Researcher: The surface this nanobody covers on the bacterial glycosyltransferase EpsH is a patch of helices and loops, mixing hydrophobic, polar and charged side chains.

Target sequence: MISVIIPAYNATKTIGACLKSVFAQSYKDIEVIIVNDGSTDDLNSALLCVTGKFVVYEQDNQGAPAARNFGFKQSHGESVIFLDADIIMNPKMLEKLHLALKADPEAAFAYSSFYWGWKKFKLWLFSYEKLKEMPYIHTSALIRREVFPGFDIGIKKFQDWDLFLTIAENDGKGVFIAEPLFKVTAKGTMSSWLPSFVYRLPFLRFRAKDKYLEAKEIIRKKHRI

Starting nanobody: EVQLVESGGGVVQPGGSLRLSCAASGFTFSTYIMSWVRQAPGKGPEWVSWINPGGFLTFYADSVKGRFTISRDNSKNTLYLQMNSLRPEDTALYYCARDGGWRPNRKSKYSSQGTLVTVSS

Modelled complex:
Amino acid sequence: MISVIIPAYNATKTIGACLKSVFAQSYKDIEVIIVNDGSTDDLNSALLCVTGKFVVYEQDNQGAPAARNFGFKQSHGESVIFLDADIIMNPKMLEKLHLALKADPEAAFAYSSFYWGWKKFKLWLFSYEKLKEMPYIHTSALIRREVFPGFDIGIKKFQDWDLFLTIAENDGKGVFIAEPLFKVTAKGTMSSWLPSFVYRLPFLRFRAKDKYLEAKEIIRKKHRI
Amino acid sequence: EVQLVESGGGVVQPGGSLRLSCAASGFTFSTYIMSWVRQAPGKGPEWVSWINPGGFLTFYADSVKGRFTISRDNSKNTLYLQMNSLRPEDTALYYCARDGGWRPNRKSKYSSQGTLVTVSS
Repeated sequence: MISVIIPAYNATKTIGACLKSVFAQSYKDIEVIIVNDGSTDDLNSALLCVTGKFVVYEQDNQGAPAARNFGFKQSHGESVIFLDADIIMNPKMLEKLHLALKADPEAAFAYSSFYWGWKKFKLWLFSYEKLKEMPYIHTSALIRREVFPGFDIGIKKFQDWDLFLTIAENDGKGVFIAEPLFKVTAKGTMSSWLPSFVYRLPFLRFRAKDKYLEAKEIIRKKHRI
Repeated sequence: EVQLVESGGGVVQPGGSLRLSCAASGFTFSTYIMSWVRQAPGKGPEWVSWINPGGFLTFYADSVKGRFTISRDNSKNTLYLQMNSLRPEDTALYYCARDGGWRPNRKSKYSSQGTLVTVSS
């Protein structure tokens, strides 16, 4: 069984399409857990319009790391995937990720290429050395339950980088599927992940760049990289 | 150099309690998954318990659920195992491991020497 854990904050406009893609999966042995992270929009009404079996938990707004950790505590799947409420999955995404983990008992997680808006992120094979240089693995990877270290709630940006660095330090490796298995919509994301090309853009200036560099240094210091 | 030093083993009667400690040095303790592993006489290693770096996610073998409690103090670089309602079948060498014991095909690179726990009348 795969646990699909969806942190949601003010996701009324995107959650319907997200959940539709979840219930359209070829892999059917899933549990769907939504953590409403203190939304101020009409999220619950949007959820009533969705056909499918899911459970909703409510919490005061604490951010995506805390919501994901709480959803994990409520979950029972042998593997977990953290799906942001603005993601649309390919119909075979969970099947392909599941088969990739099943085929490699030494792998801690399976991840794929993806689209962010119009941009294809091809990515590459797992490399701990490359991961130490920069974030490149999206939060929406299929992770074995036993290797999930929890999200660090003190990390405000690059939560996915922190997660996969922690897994790698605990001798976890990833298996890569060179196919774009999901799409991140351009708005309303709870993800702190920025694509690699964004870090090289010359017009990403001043406050945004300073906050990026500060957040990167926090991660580098924590992991001694 | 990575070091894990355990303490708190001994002889206890059935139904008794013991608290094991594992002091860590030579690495950033707060970023690692930690585990307890035991090896009974004449048997292979058995994973006992696992705790995430933050200390808020814990897992137990079915044989010890409800009786044993894993915890950690990241400010003291110390891992703990509280063992209650001890049984003769809990008699084993207990050791702590860094990132080991939960993966069936992989021995942890770093583990303590072990402390003997004997449960007998």

Modeller: Every structure and change in binding here is predicted, not measured. Numbering runs sequentially along each chain, without an antibody scheme. Each variant mutates the binder and is compared with the parent sequence, the best design so far.

Researcher: What does Ile33→Thr + Leu57→Ile do?

Modeller: It is disfavored by the calculation, so the starting sequence stays. Neither design is placed reliably on the target, so contacts cannot explain why.

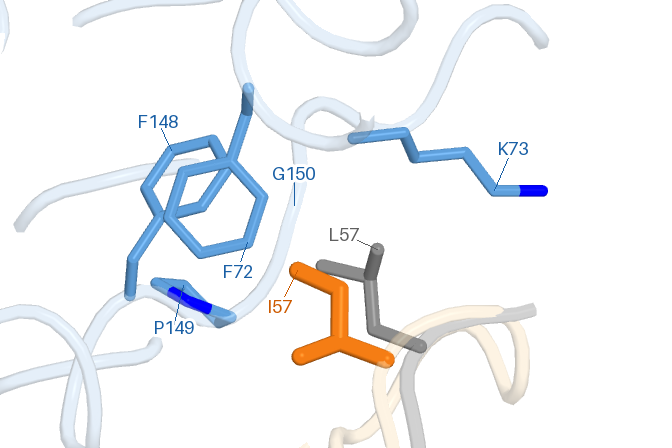
Leu57→Ile, with the old side chain gray, the new one orange, and target Phe72, Lys73 and Phe148 blue. Here and below, any dashes link polar atoms that lie close in one sampled model; only those that persist from model to model count as bonds in the text.

Researcher: And Ile33→Phe + Trp50→Asn?

Modeller: It comes out far ahead in the prediction and becomes the parent sequence. The binder now settles into place, with Phe33 against target Val147, Phe148, Pro149 and Asn170, and its backbone hydrogen-bonded to Asn170. Binder Asn50 has no consistent partner. An aromatic ring plausibly suits this largely hydrophobic patch, though the mutations arrive together.

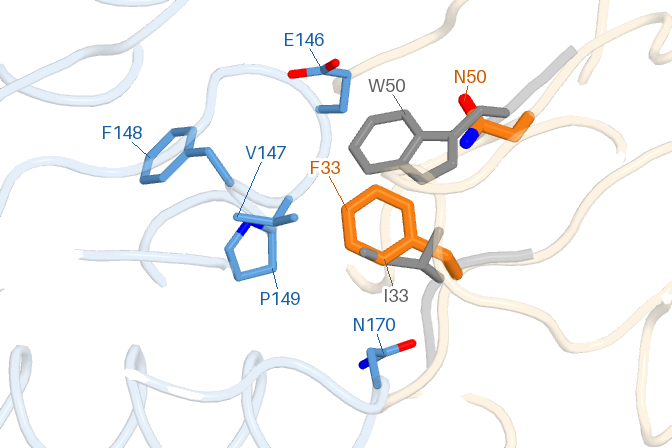
Ile33→Phe + Trp50→Asn, with target Glu146, Val147, Pro149 and Asn170.

Researcher: What about Phe33→Leu?

Modeller: The calculation strongly disfavors it. The ring that lay against target Val147 to Pro149 is gone, and placement becomes uncertain. Hydrophobicity alone seems insufficient.

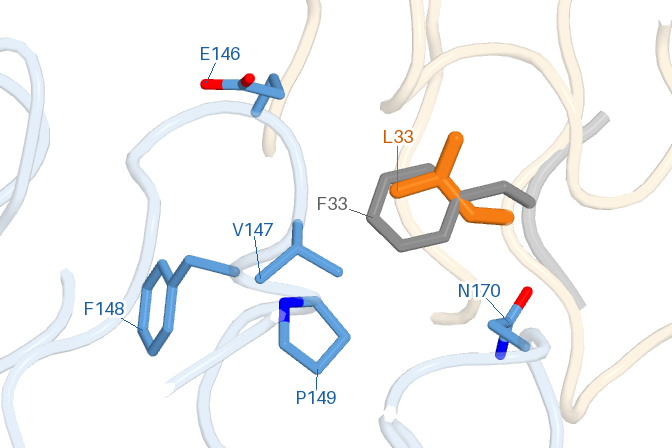
Phe33→Leu, with target Val147, Phe148 and Pro149.

Researcher: And Phe33→Ala + Leu57→Val?

Modeller: This falls far behind in the prediction, with no dependable placement. Besides removing the ring, it shortens binder Leu57, which touched target Phe72, Lys73 and Phe148. Both losses could contribute.

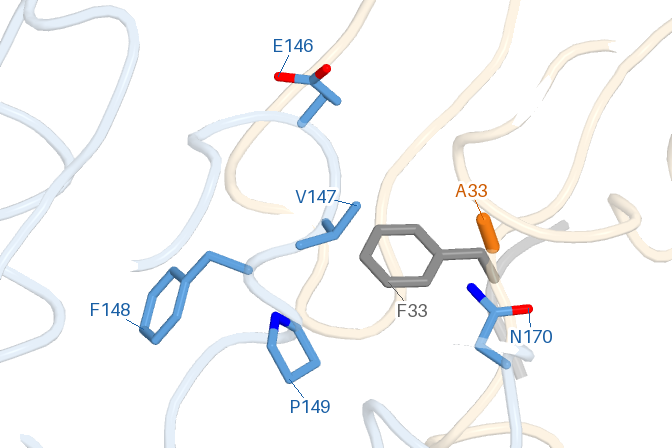
Phe33→Ala, with target Val147, Pro149 and Asn170.

Researcher: How does Phe56→Asp + Arg106→Tyr fare?

Modeller: The modelled interface deteriorates sharply. Binder Phe56 rested against target Asn69 and Gly150, whereas aspartate only hydrogen-bonds to Asn69. Binder Arg106 formed a salt bridge with target Asp171, whereas tyrosine finds no lasting partner. The binder shifts, gaining some contacts but losing others, including its Phe33 backbone bond to target Asn170.

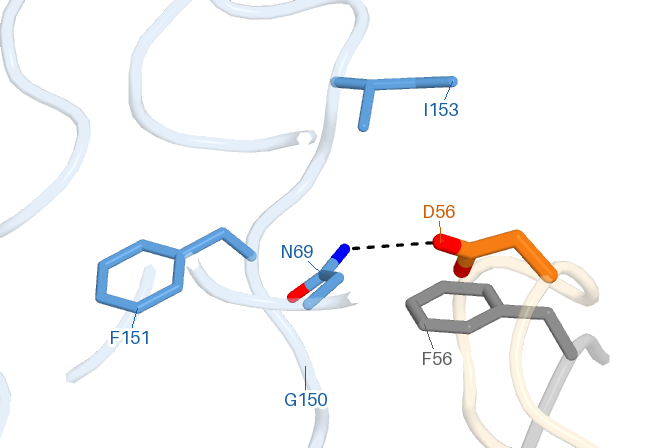
Phe56→Asp, with target Asn69 and Gly150.

Researcher: What about Leu57→Asn?

Modeller: The calculation favors it, and it is carried forward. Asparagine keeps leucine's contact with target Phe72, gives up Lys73, and hydrogen-bonds to the backbone of target Arg145 and Phe148. Its amide probably satisfies backbone groups that leucine cannot. Meanwhile, target Asp171 loses both its salt bridge with binder Arg106 and its proximity to the like-charged binder Asp99.

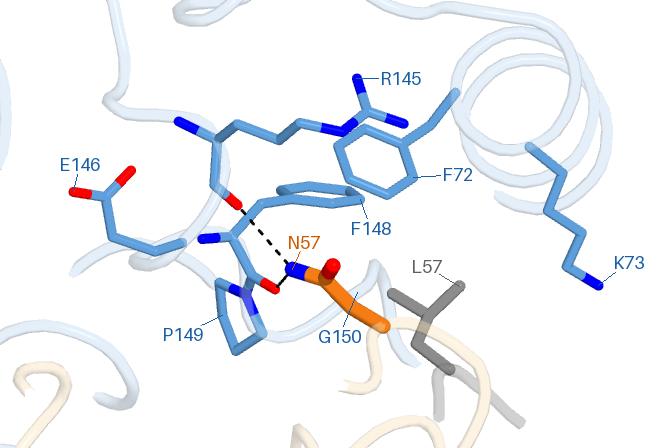
Leu57→Asn, with target Phe72, Arg145 and Phe148.

Researcher: And Tyr32→Arg + Phe33→Tyr?

Modeller: It is strongly disfavored by the calculation. Binder Tyr32 lay against target Glu169, which arginine only grazes. Binder Tyr33 hydrogen-bonds to the backbone of target Glu146 and Val147 but gives up packing against Val147 and Pro149, and binder Asn57 loses its bond to target Phe148. The new polar contacts apparently cannot repay these losses.

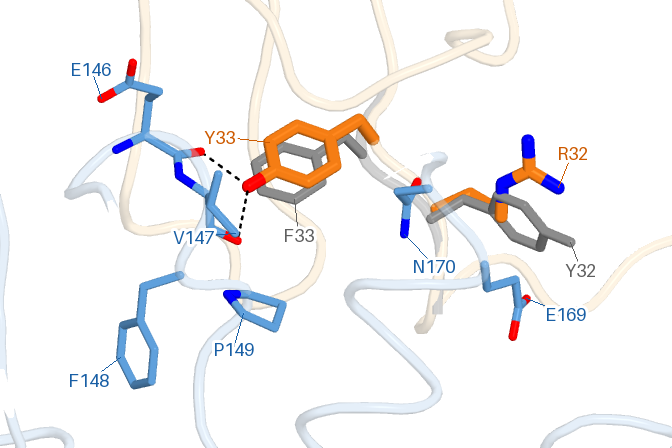
Tyr32→Arg + Phe33→Tyr, with target Glu146, Val147 and Glu169.

Researcher: What happens with Pro53→Trp + Arg106→His?

Modeller: It comes out far behind in the prediction. In the parent sequence, Pro53 touches target Pro149, and Arg106 now pairs with target Glu106. The variant has no reliable placement, perhaps because of added bulk, lost charge or both.

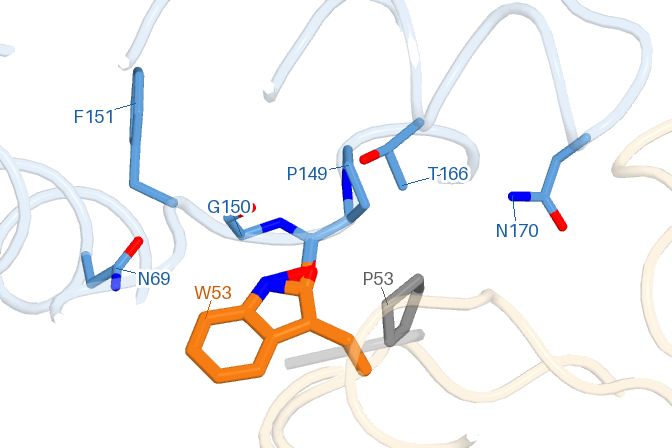
Pro53→Trp, with target Pro149 and Gly150.

Researcher: And Tyr32→Arg + Phe33→Trp?

Modeller: The modelled interface deteriorates. Binder Arg32 trades contact with target Glu169 for a hydrogen bond to Asn170. Tryptophan keeps target Asn170 and reaches Glu146, but leaves Val147 and Pro149, suggesting that the larger ring fits this patch less well.

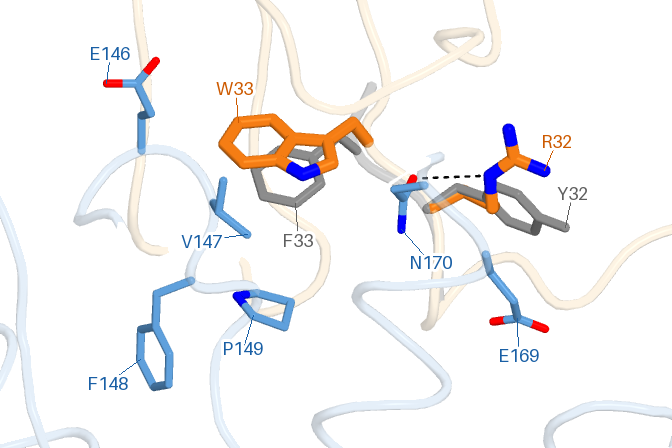
Tyr32→Arg + Phe33→Trp, with target Glu146, Glu169 and Asn170.

Researcher: What does Asn57→Asp + Gly101→Arg do?

Modeller: The prediction is essentially unchanged, and the parent sequence stays. Binder Asp57 keeps target Phe72 but loses the backbone hydrogen bonds, while binder Arg101 merely brushes target Glu146. A new contact between binder Trp102 and target Ala107 may compensate, or those bonds may be dispensable.

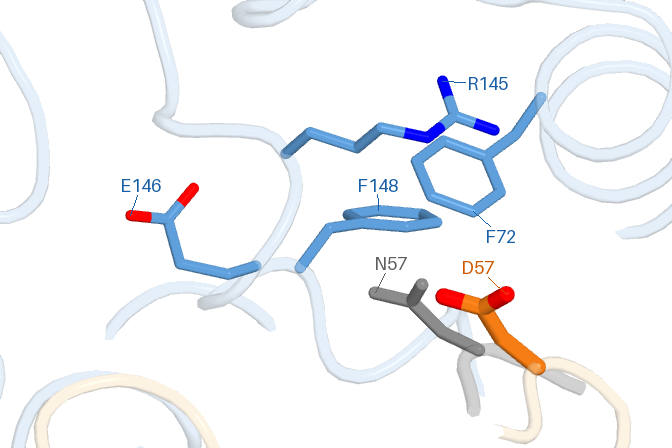
Asn57→Asp, with target Phe72, Arg145 and Phe148.

Researcher: And Asn50→Trp + Gly54→Tyr?

Modeller: The modelled interface improves, and this becomes the parent sequence. Restored binder Trp50 touches target Glu146, where asparagine had no partner. Binder Gly54 offered a backbone hydrogen bond to target Pro149; tyrosine instead lies along target Pro149, Gly150, Phe151 and Asp152 and hydrogen-bonds to Lys222. Covering more of this loop probably helps, though neither mutation is isolated.

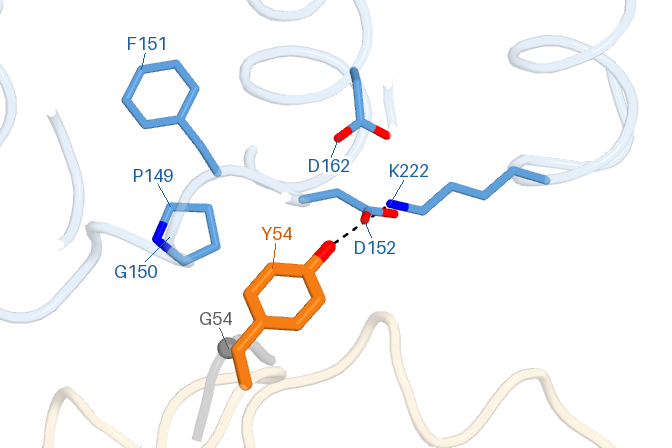
Gly54→Tyr, with target Pro149 to Asp152 and Lys222.

Researcher: What about Phe33→Ile?

Modeller: The calculation strongly disfavors it. Isoleucine retains target Val147, Pro149 and Asn170 but misses Phe148. Binder Phe56 also loses target Phe72 and Phe148, and binder Asn57 its bond to target Arg145, so the ring may help seat other parts of the binder.

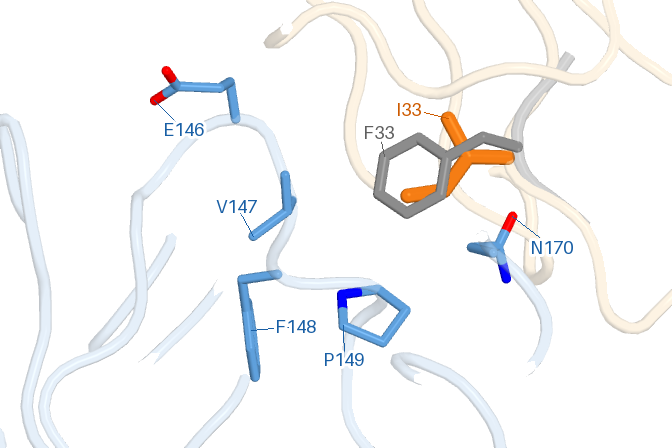
Phe33→Ile, with target Val147, Phe148 and Pro149.

Researcher: And Trp50→Tyr?

Modeller: It comes out about level in the prediction, so tryptophan stays. Tyrosine keeps the contact with target Glu146 and adds a hydrogen bond to its backbone, while binder Phe59 gains target Arg145 and Glu146. These additions bring no clear predicted benefit.

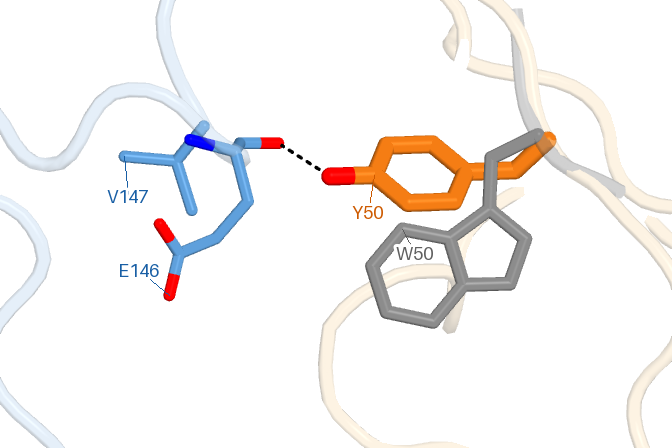
Trp50→Tyr, with target Glu146 and Val147.

Researcher: How does Phe33→Ile + Asn57→Tyr fare?

Modeller: The modelled interface deteriorates greatly. Binder Ile33 holds only target Asn170, and binder Tyr57 touches target Phe72 without asparagine's hydrogen bonds. Binder Phe56 loses packing too. Isoleucine alone is already very costly, so tyrosine's share is unclear.

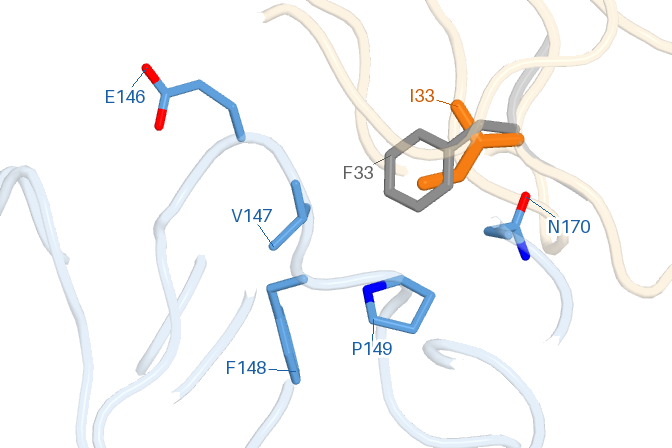
Phe33→Ile, with target Val147, Pro149 and Asn170.

Researcher: And Pro53→Glu + Phe56→Trp?

Modeller: It is heavily disfavored by the calculation and cannot be placed reliably. Binder Pro53 touched target Pro149, while binder Phe56 spanned target Asn69, Phe72, Lys73, Phe148 and Gly150. A new charge or a bulkier ring may disrupt that fit.

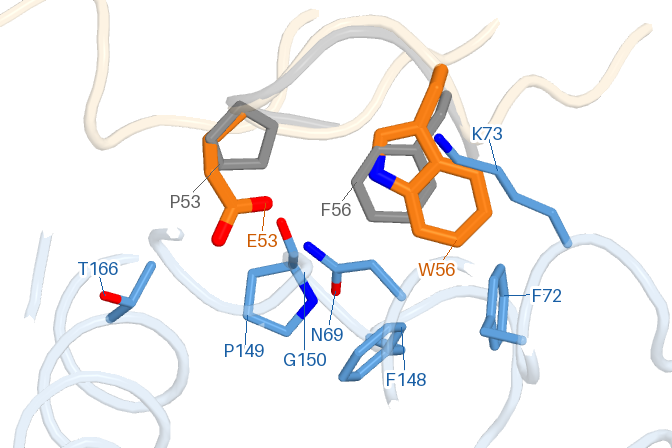
Pro53→Glu + Phe56→Trp laid onto the parent sequence's pose, with target Asn69, Phe72 and Pro149.

Researcher: What about Phe33→Leu + Tyr54→Thr?

Modeller: The prediction puts it far behind, with placement uncertain. Both replaced rings lay against the target stretch from Val147 to Asp152, which smaller side chains presumably cover poorly.

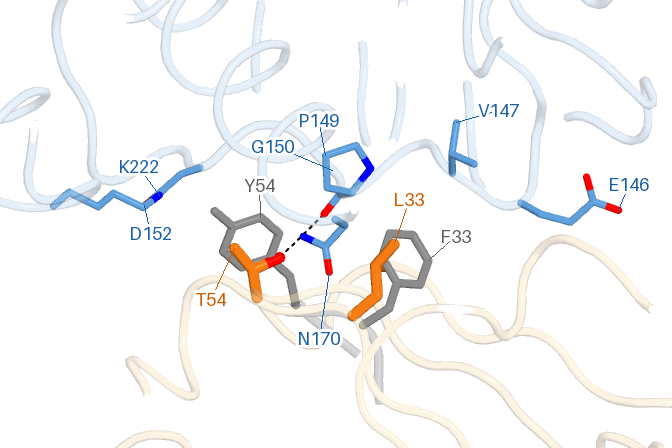
Phe33→Leu + Tyr54→Thr, with target Val147, Pro149 and Asp152.

Researcher: And Tyr32→Arg + Tyr54→Leu?

Modeller: The calculation strongly disfavors it. Arginine again swaps contact with target Glu169 for a hydrogen bond to Asn170. Leucine keeps target Gly150 and Phe151 but loses Pro149, Asp152 and, lacking a hydroxyl, the bond to Lys222. Either mutation could be responsible.

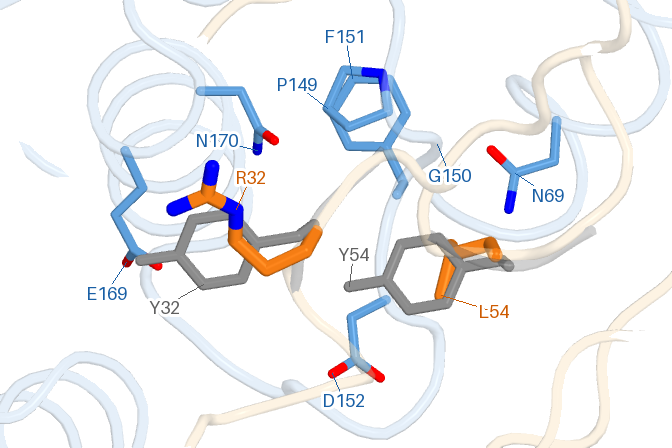
Tyr32→Arg + Tyr54→Leu, with target Gly150, Phe151, Glu169 and Asn170.

Researcher: Which design is best overall?

Modeller: The one carrying Ile33→Phe + Gly54→Tyr + Leu57→Asn, with Trp50 restored, which is far ahead of the start in the prediction.

Final sequence: EVQLVESGGGVVQPGGSLRLSCAASGFTFSTYFMSWVRQAPGKGPEWVSWINPYGFNTFYADSVKGRFTISRDNSKNTLYLQMNSLRPEDTALYYCARDGGWRPNRKSKYSSQGTLVTVSS

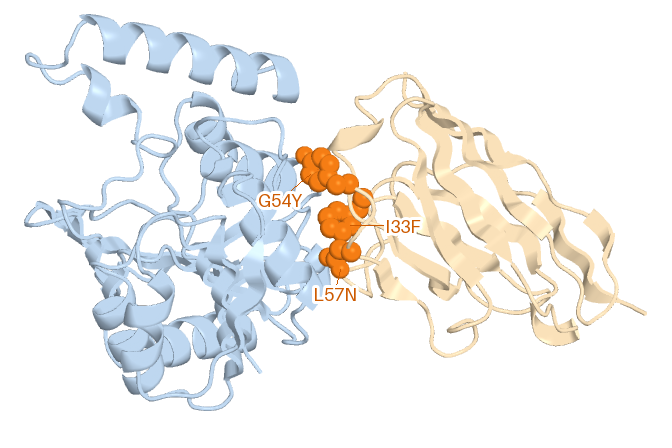
The final complex, with the target pale blue, the binder pale orange, and side chains differing from the start as orange spheres.

Researcher: What does this target want from a binder?

Modeller: The predictions favor aromatic side chains around the target stretch from Val147 to Asp152. Binder Phe33 has the clearest support, since leucine or isoleucine alone is very costly there. Evidence from paired mutations suggests keeping binder Tyr54 along the loop and reaching target Lys222, binder Phe56 against target Phe72 and Phe148, and binder Pro53 beside target Pro149.

At binder position 57, the predictions prefer small, polar asparagine to leucine, and aspartate appears tolerated. Position 50 accepts tryptophan or tyrosine. They favor avoiding smaller, larger or more polar replacements for Phe33 and, less certainly, arginine in place of binder Tyr32. On this surface, extra hydrogen bonds do not appear to make up for lost aromatic packing.